An arginine on a helix of the heme-degrading monooxygenase HmoA marks this site, where all three CDR loops of a starting nanobody meet. The structures and binding effects that follow are computed rather than measured, so experiments could tell a different story.

Target: MIVTVFRQRTRDGVEEEYRDIGAGVIAAAQSVPGLISFKRFRADDGENCTIVEFEDEASHNRWLAHPVHRDAMRRGRHDYFVDYTITVCQALRVLRQAPQQHVELLDD

Starting binder: QLQLVESGGGLVQAGGSMRLSCAASGTIRNYLVGWHRQAPGKQRELVAKIIFDYTEYDDSVKGRFTISRDNTKNTVYLQMNSLKVEDTAVYYCAAEDAMIPDEDYWGQGTQVTVSS

Predicted structure:
């Protein structure tokens, strides 16, 4: 499993425009075979983080090659980002816990 | 820094074929590599590009040109078939990183002249 961690801060005054572009990116990601998840987070200090999970390197390459993704990255670096960091990781171990079903109790 | 050197250009008759080569000074596995051309008095235009297993072509060359890559030789090829006079141009090889599309590396260009 390949995991990418993309951290960035946007320039003042462009956050809404960047968010709109992000909606198109998410839609394109849904069509990529082997892309497991695409999730965006925002830190309390306003930094953005996108975590994308891929089945393998080939799936990551499909996303890197996707024209919507490439255009968004170019535009982000030129127009929107103050700074950014991209970390590409290979997962060494993955543990997932399924949601636990609780036995509800009857009210007395 | 990646350096690119084009070769294979020259004079060819209309209807003929020619193969261009773009040799890189280092690994190109993680690069998008494209062929561009510039005819006299015209703007430079993208002709074909390749990234990993994906290719894209300008409509004017679809079915006639094929871009391919040999990662073991760090070389990208442009096979040009059914050449037309309109294909006459200086052809440039360009590369950009798959993850960092802000920086382009360019070759010096090779002339292709198609005579009628």
């Amino acid at each position: 499993m390949i995991v990418t961690v993309f951290r960035q801060r946007t320039r003042d005054g462009v956050e809404e425009e960047y968010r709109d572009i992000g909606a198109g990116v998410i839609a394109a990601a849904q069509s990529v075979p082997g892309l497991i998840s695409f999730k965006r987070f925002r830190a309390d200090d306003g930094e953005n983080c996108t975590i994308v999970e891929f089945e393998d390197e080939a799936s990551h390459n499909r996303w890197l090659a996707h024209p919507v993704h490439r255009d968004a990255m170019r535009r982000g670096r030129h127009d929107y980002f103050v700074d950014y960091t991209i970390t590409v990781c290979q997962a060494l171990r993955v543990l997932r816990q399924a949601p636990q079903q609780h036995v509800e109790l009857l009210d007395d | 820094q990646l350096q690119l050197v084009e070769s294979g250009g020259g004079l060819v008759q209309a209807g003929g074929s020619m193969r261009l080569s773009c040799a890189a000074s280092g690994t190109i596995r993680n690069y998008l590599v494209g062929w561009h051309r510039q005819a006299p008095g015209k703007q430079r235009e993208l002709v074909a590009k390749i990234i990993f297993d994906y290719t894209e072509y300008d409509d004017s060359v679809k079915g006639r040109f094929t871009i391919s890559r040999d990662n073991t030789k760090n070389t990208v090829y442009l096979q040009m078939n059914s050449l037309k006079v309109e294909d006459t141009a200086v052809y440039y090889c360009a590369a950009e990183d798959a993850m960092i599309p802000d920086e382009d590396y360019w070759g010096q260009g090779t002339q292709v002249t198609v005579s009628s």

Numbering runs sequentially along each chain, not by an antibody scheme. Each candidate makes swaps in the incumbent, the best binder so far.

## Candidate 1: R29H and A98F

Binder R29 in CDR1 has no lasting target contact, while A98 in CDR3 makes a backbone hydrogen bond to that arginine, target R70. True or false: R29H with A98F weakens binding?

Prediction: True, it becomes far weaker, and no reliable pose emerges. A phenyl ring may not fit where the backbone approaches R70, though neither swap is tested alone.

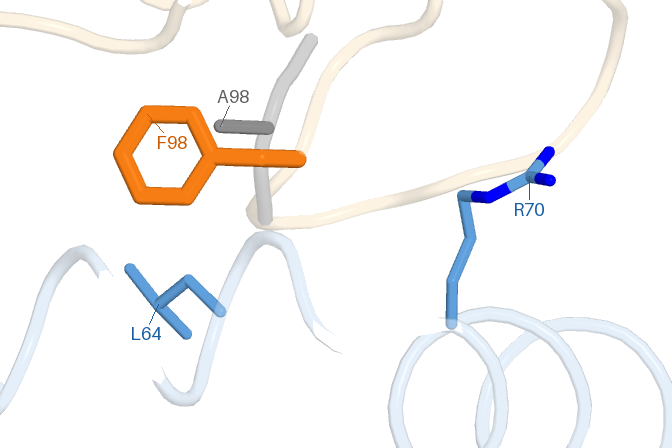
A98F beside target L64 and R70, with the old side chain gray, the new one orange and target residues blue. These views use one predicted model apiece and draw its polar contacts as dashes; a bond that most other predictions lack is treated as absent in the text.

## Candidate 2: P101Q

Binder P101 in CDR3 rests against target M73 and R74, with a backbone hydrogen bond to R74. Which way does affinity move with P101Q?

Prediction: Downward, and the binder's placement becomes uncertain. Proline restricts the backbone, so flexible glutamine probably holds the loop's shape less well.

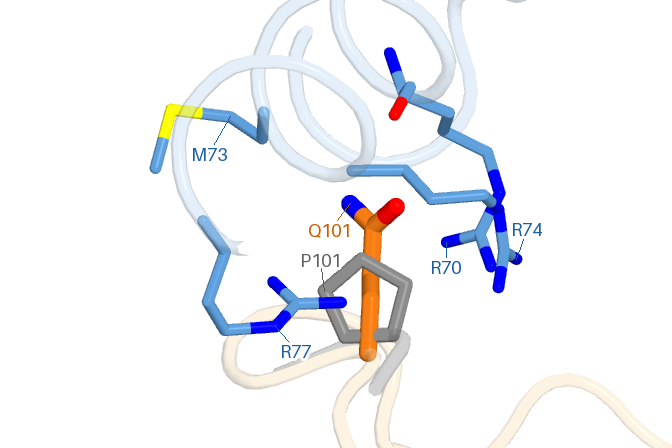
P101Q among target R70, M73, R74 and R77.

## Candidate 3: P101R and D102Q

Binder P101 meets target M73 and R74, while its neighbour D102 leans on target R77 and hydrogen-bonds to H78. Any binding penalty from P101R with D102Q?

Prediction: Yes, a large one, with no dependable pose. Replacing proline with a positive charge among target arginines is a plausible cause, but the share due to D102Q is unknown.

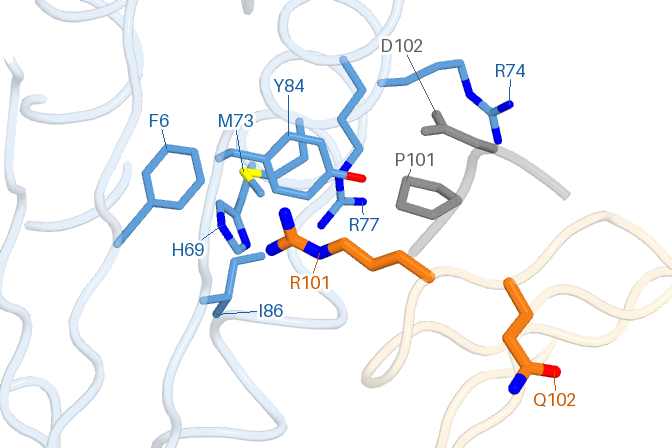
P101R and D102Q, laid onto the earlier design's pose, near target M73, R74 and R77.

## Candidate 4: I51V and D102Q

Binder I51 in CDR2 touches target A65 and R70, and binder D102 engages R77 and H78. What verdict would you give I51V with D102Q?

Prediction: Favourable; modelled binding goes up, and both swaps enter the incumbent. V51 now lies against target N61 and L64, while Q102 keeps R77 but loses the H78 bond. Binder L32 gains target A65, binder K49 hydrogen-bonds to the A65 backbone, and binder I100 reaches target M73. The smaller valine may let the loops settle differently, though the credit cannot be divided.

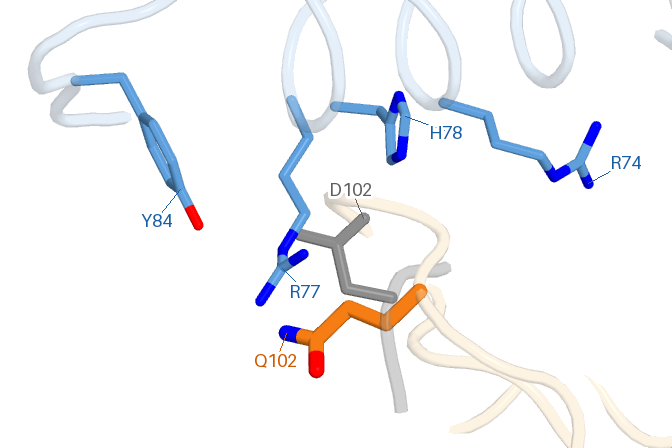
D102Q with target R74, R77, H78 and Y84.

## Candidate 5: P101D

Binder P101 now nestles against target R70, M73 and R74. Is P101D likely to hurt the interaction?

Prediction: Yes, it likely hurts badly, leaving no trustworthy pose. Aspartate might seem suited to the nearby arginines, but proline's shape and nonpolar ring apparently matter more than charge.

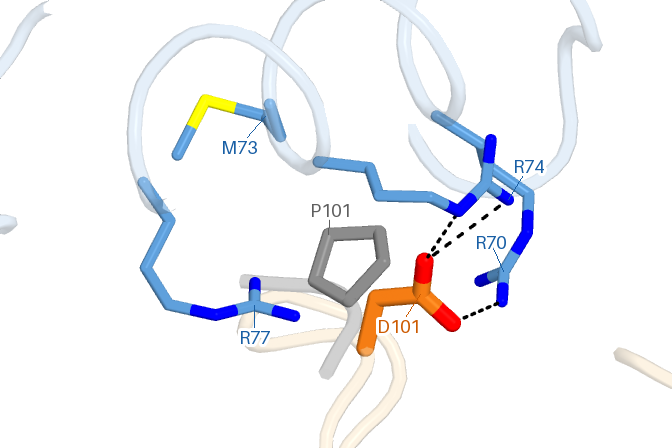
P101D beside target R70, M73, R74 and R77.

## Candidate 6: Q102E

Binder Q102 lies along target R77. After Q102E, how well does this nanobody bind?

Prediction: Probably about as well as before, so the incumbent stays. E102 keeps the contact and adds a salt bridge to R77. The cost of drawing water away from the charges may cancel their attraction.

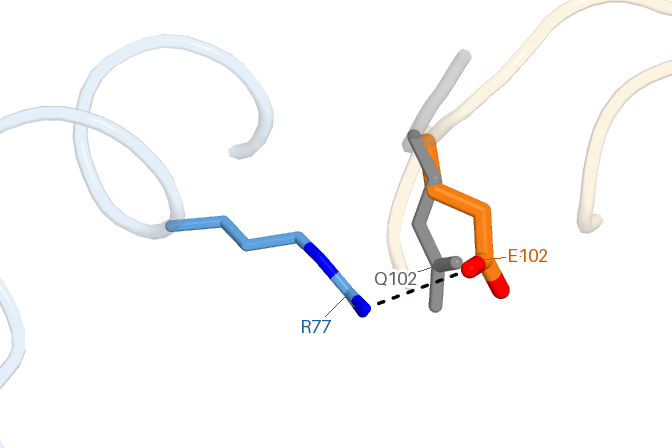
Q102E next to target R77.

## Candidate 7: Y54N and P101V

Binder Y54 in CDR2 covers target N61, R62 and A65, and binder P101 meets R70, M73 and R74. True or false: Y54N with P101V makes a weaker binder?

Prediction: True, a much weaker one, whose position on the target is unresolved. Valine is nonpolar but lacks proline's backbone constraint, and asparagine lacks tyrosine's broad face; either loss could contribute.

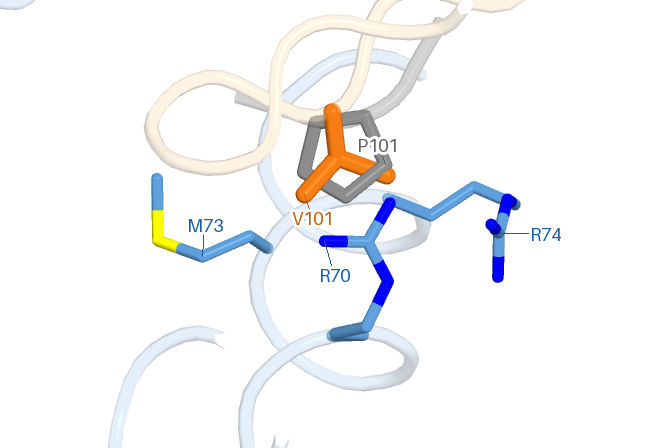
P101V with target R70, M73 and R74.

## Candidate 8: E96D

Binder E96 in CDR3 forms salt bridges with target R70 and R74. In which direction does E96D move affinity?

Prediction: Upward, and D96 is carried forward. In this model it only grazes R70, and binder I100 loses touch with target I86. These contacts do not explain the gain.

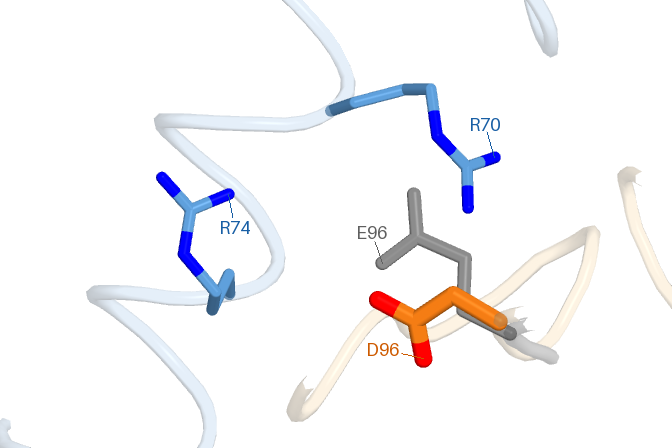
E96D near target R70 and R74.

## Candidate 9: L32E and F52A

Binder L32 in CDR1 contacts target A65 and R70, while F52 in CDR2 sits on target N61 and L64. Do L32E and F52A together carry a binding penalty?

Prediction: Yes, a heavy one, and no convincing complex forms. Charging the leucine position and removing the phenyl ring both sacrifice hydrophobic surface, which this helix probably needs.

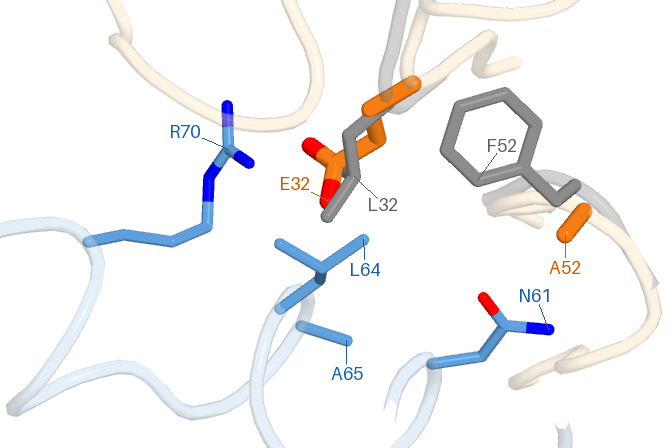
L32E and F52A with target N61, L64, A65 and R70.

## Candidate 10: Y54N

Binder Y54 spans target N61, R62 and A65. What is your verdict on Y54N alone?

Prediction: Unfavourable; computed binding goes down. N54 keeps N61 and R62 but misses A65, and binder V51 loses target N61. The aromatic ring likely supplies reach along the helix and helps seat the rest of CDR2.

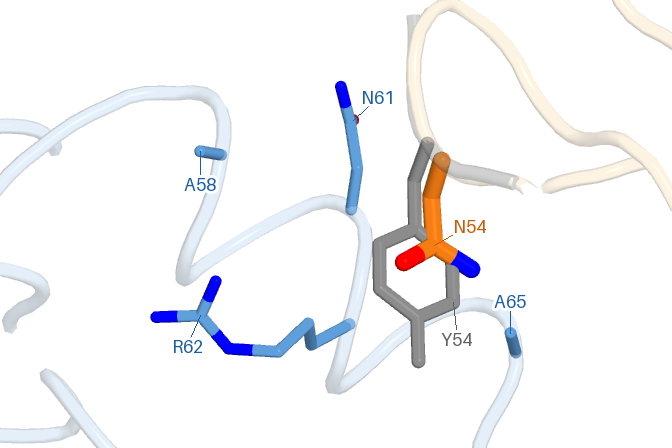
Y54N alongside target A58, N61, R62 and A65.

## Candidate 11: L32Y and K49T

Binder L32 touches target A65 and R70, and K49 in CDR2 hydrogen-bonds to the A65 backbone. Would you expect L32Y with K49T to hurt the interaction?

Prediction: Yes, severely. Y32 retains only R70, and T49 has no stable contact. Binder D96 gains a salt bridge to R70, but binder V51 leaves target N61 and L64, and binder Y54 leaves N61. The bulkier tyrosine may displace CDR2, although the swaps are not separated.

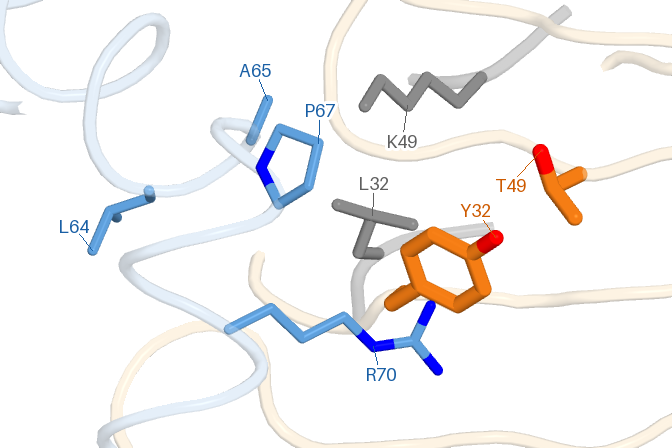
L32Y and K49T near target L64, A65, P67 and R70.

## Candidate 12: K49F and D53F

Binder K49 bonds to the backbone of target A65, while D53, also in CDR2, just brushes target N61. How well does the nanobody bind after K49F and D53F?

Prediction: Probably far less well. F49 rests on A65, and F53 finds no steady partner. Binder Y54 trades target A65 for A58, binder V51 loses L64, and binder Q102 gains H78. The added rings may shift CDR2 out of its seat.

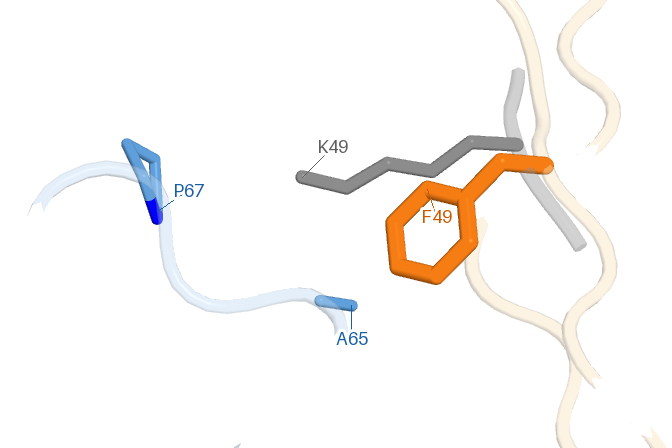
K49F beside target A65 and P67.

## Candidate 13: M99I

Binder M99 in CDR3 reaches target L64 on a helix and I86 and V88 on a strand. True or false: M99I weakens binding?

Prediction: True, expected binding falls. I99 holds only I86, although binder K49 adds packing against target A65. Shorter, branched isoleucine seems unable to stretch across this hydrophobic patch as methionine does.

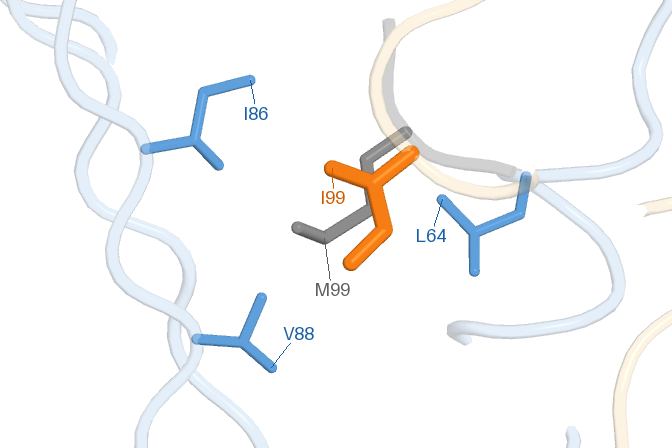
M99I with target L64, I86 and V88.

## Candidate 14: K49V and Q102W

Binder K49 hydrogen-bonds to the backbone of target A65, and binder Q102 leans on target R77. Where does affinity go with K49V and Q102W?

Prediction: Upward, and this pair joins the incumbent. V49 makes no persistent contact, so the lysine's bond is dispensable here. W102 lies against target R77 and H78 and makes a backbone hydrogen bond to H78. A broad indole suits flat arginine and histidine groups, which may explain the gain, though valine could also contribute.

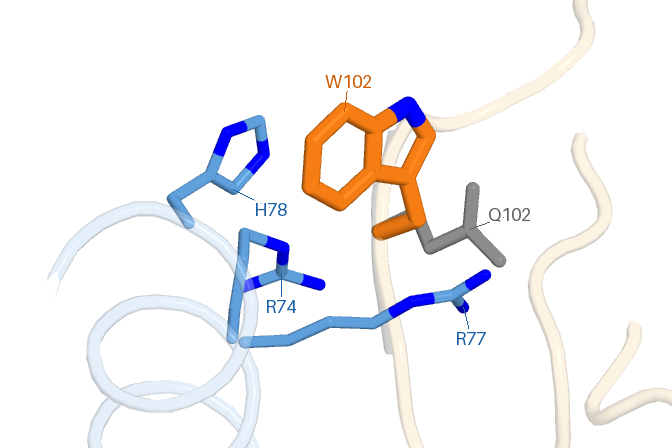
Q102W with target R74, R77 and H78.

## Candidate 15: Y54T and W102I

Binder Y54 covers target N61, R62 and A65, while binder W102 covers R77 and H78. Is there a binding cost to Y54T with W102I?

Prediction: Yes, there is a penalty. T54 touches and hydrogen-bonds to N61 alone, and I102 keeps only R77. Binder E56 picks up target R62, but binder I100 loses its backbone hydrogen bond to R77. Reduced aromatic coverage is the likely reason.

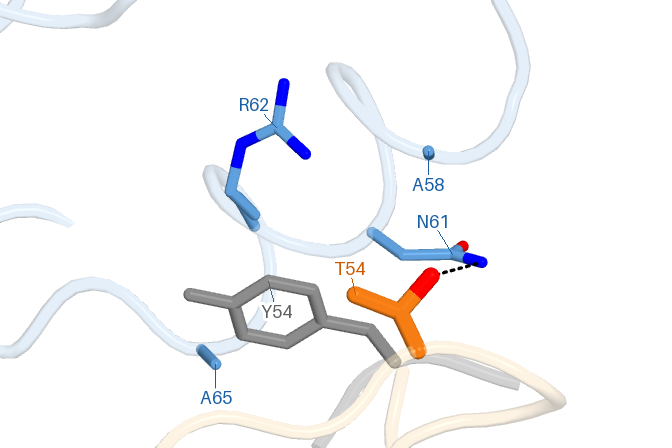
Y54T near target A58, N61, R62 and A65.

## Candidate 16: Y54E and A98Q

Binder Y54 rests on target N61, R62 and A65, and binder A98 has its backbone bond to R70. How would you judge Y54E with A98Q?

Prediction: Strongly unfavourable; modelled binding drops, and no pose is credible. Loss of the ring, crowding near R70, or both could be responsible.

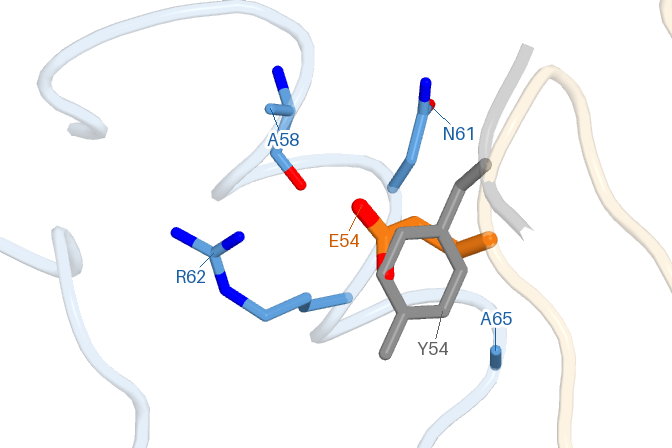
Y54E beside target A58, N61, R62 and A65.

## Candidate 17: F52Y and W102E

Binder F52 contacts target N61 and L64, while binder W102 engages R77 and H78. Are F52Y and W102E together likely to harm the interaction?

Prediction: Yes, they likely do. Y52 keeps the same partners. E102 touches R77, adds a salt bridge to it and preserves the backbone bond to H78, but no longer packs against that histidine. Charge pairing may not replace the indole's surface, though the new hydroxyl on Y52 could also cost something.

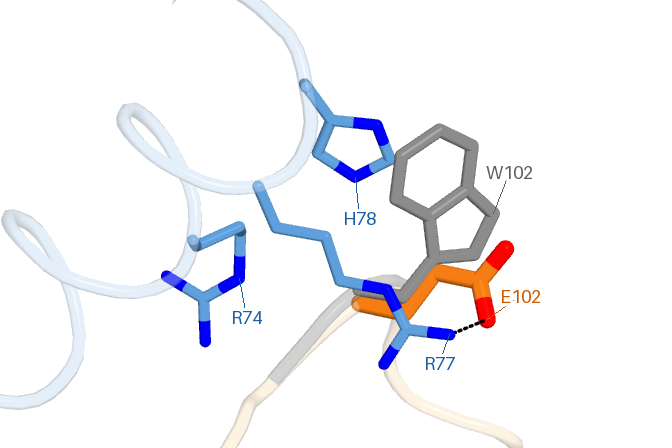
W102E with target R74, R77 and H78.

## Candidate 18: F52N and A98I

Binder F52 sits against target N61 and L64, and binder A98 makes a backbone bond to R70. After F52N and A98I, how well does the nanobody bind?

Prediction: Probably much less well, with no settled pose. Asparagine is a poor partner for leucine, and branched isoleucine may crowd CDR3, but their effects cannot be told apart.

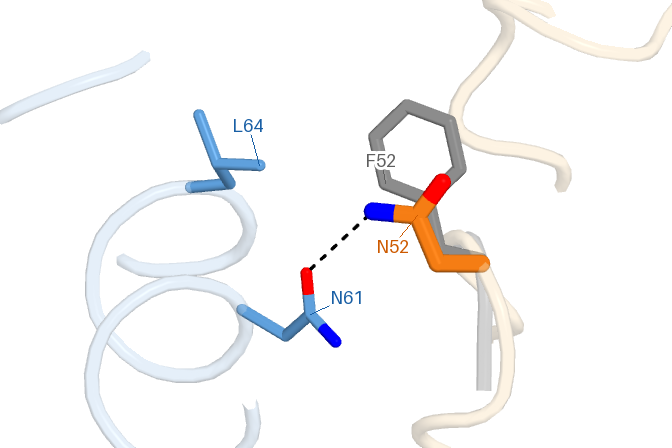
F52N next to target N61 and L64.

## What HmoA asks of a binder

Candidate 14 is the overall best and is predicted to bind far better than the start, from which it differs by K49V, I51V, E96D and D102W.

Final binder: QLQLVESGGGLVQAGGSMRLSCAASGTIRNYLVGWHRQAPGKQRELVAVIVFDYTEYDDSVKGRFTISRDNTKNTVYLQMNSLKVEDTAVYYCAADDAMIPWEDYWGQGTQVTVSS

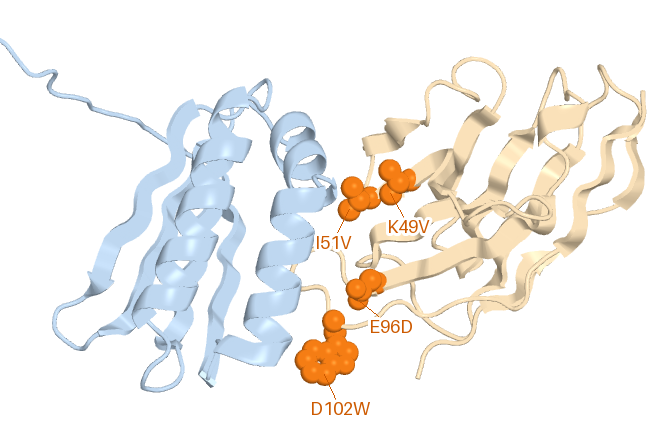
The whole final complex, with the target pale blue, the binder pale orange and side chains that differ from the start as orange spheres.

The predictions favour nonpolar and aromatic coverage of the target helix from N61 to R70, supplied by binder L32, a compact V51, F52 and Y54. Of these, only Y54 is supported by a swap made alone.

In CDR3, they favour backbone hydrogen bonds from D97 and a small A98 to target R70, a long, flexible M99 against target L64 and I86, and a rigid P101 against target R70, M73 and R74. Binder I100 covers target M73, R77, F81 and Y84, and binder W102 spreads over R77 and H78. At binder position 96, aspartate is preferred to glutamate and forms a salt bridge with target R74 in the final model.

The predictions argue against replacing binder P101, trimming Y54 or branching M99. Less directly, through paired swaps, they also discourage enlarging A98, altering L32 or removing the ring of F52. Although the site is rich in arginine, adding negative charge brings no predicted gain in these candidates; shape and packing appear to count for more.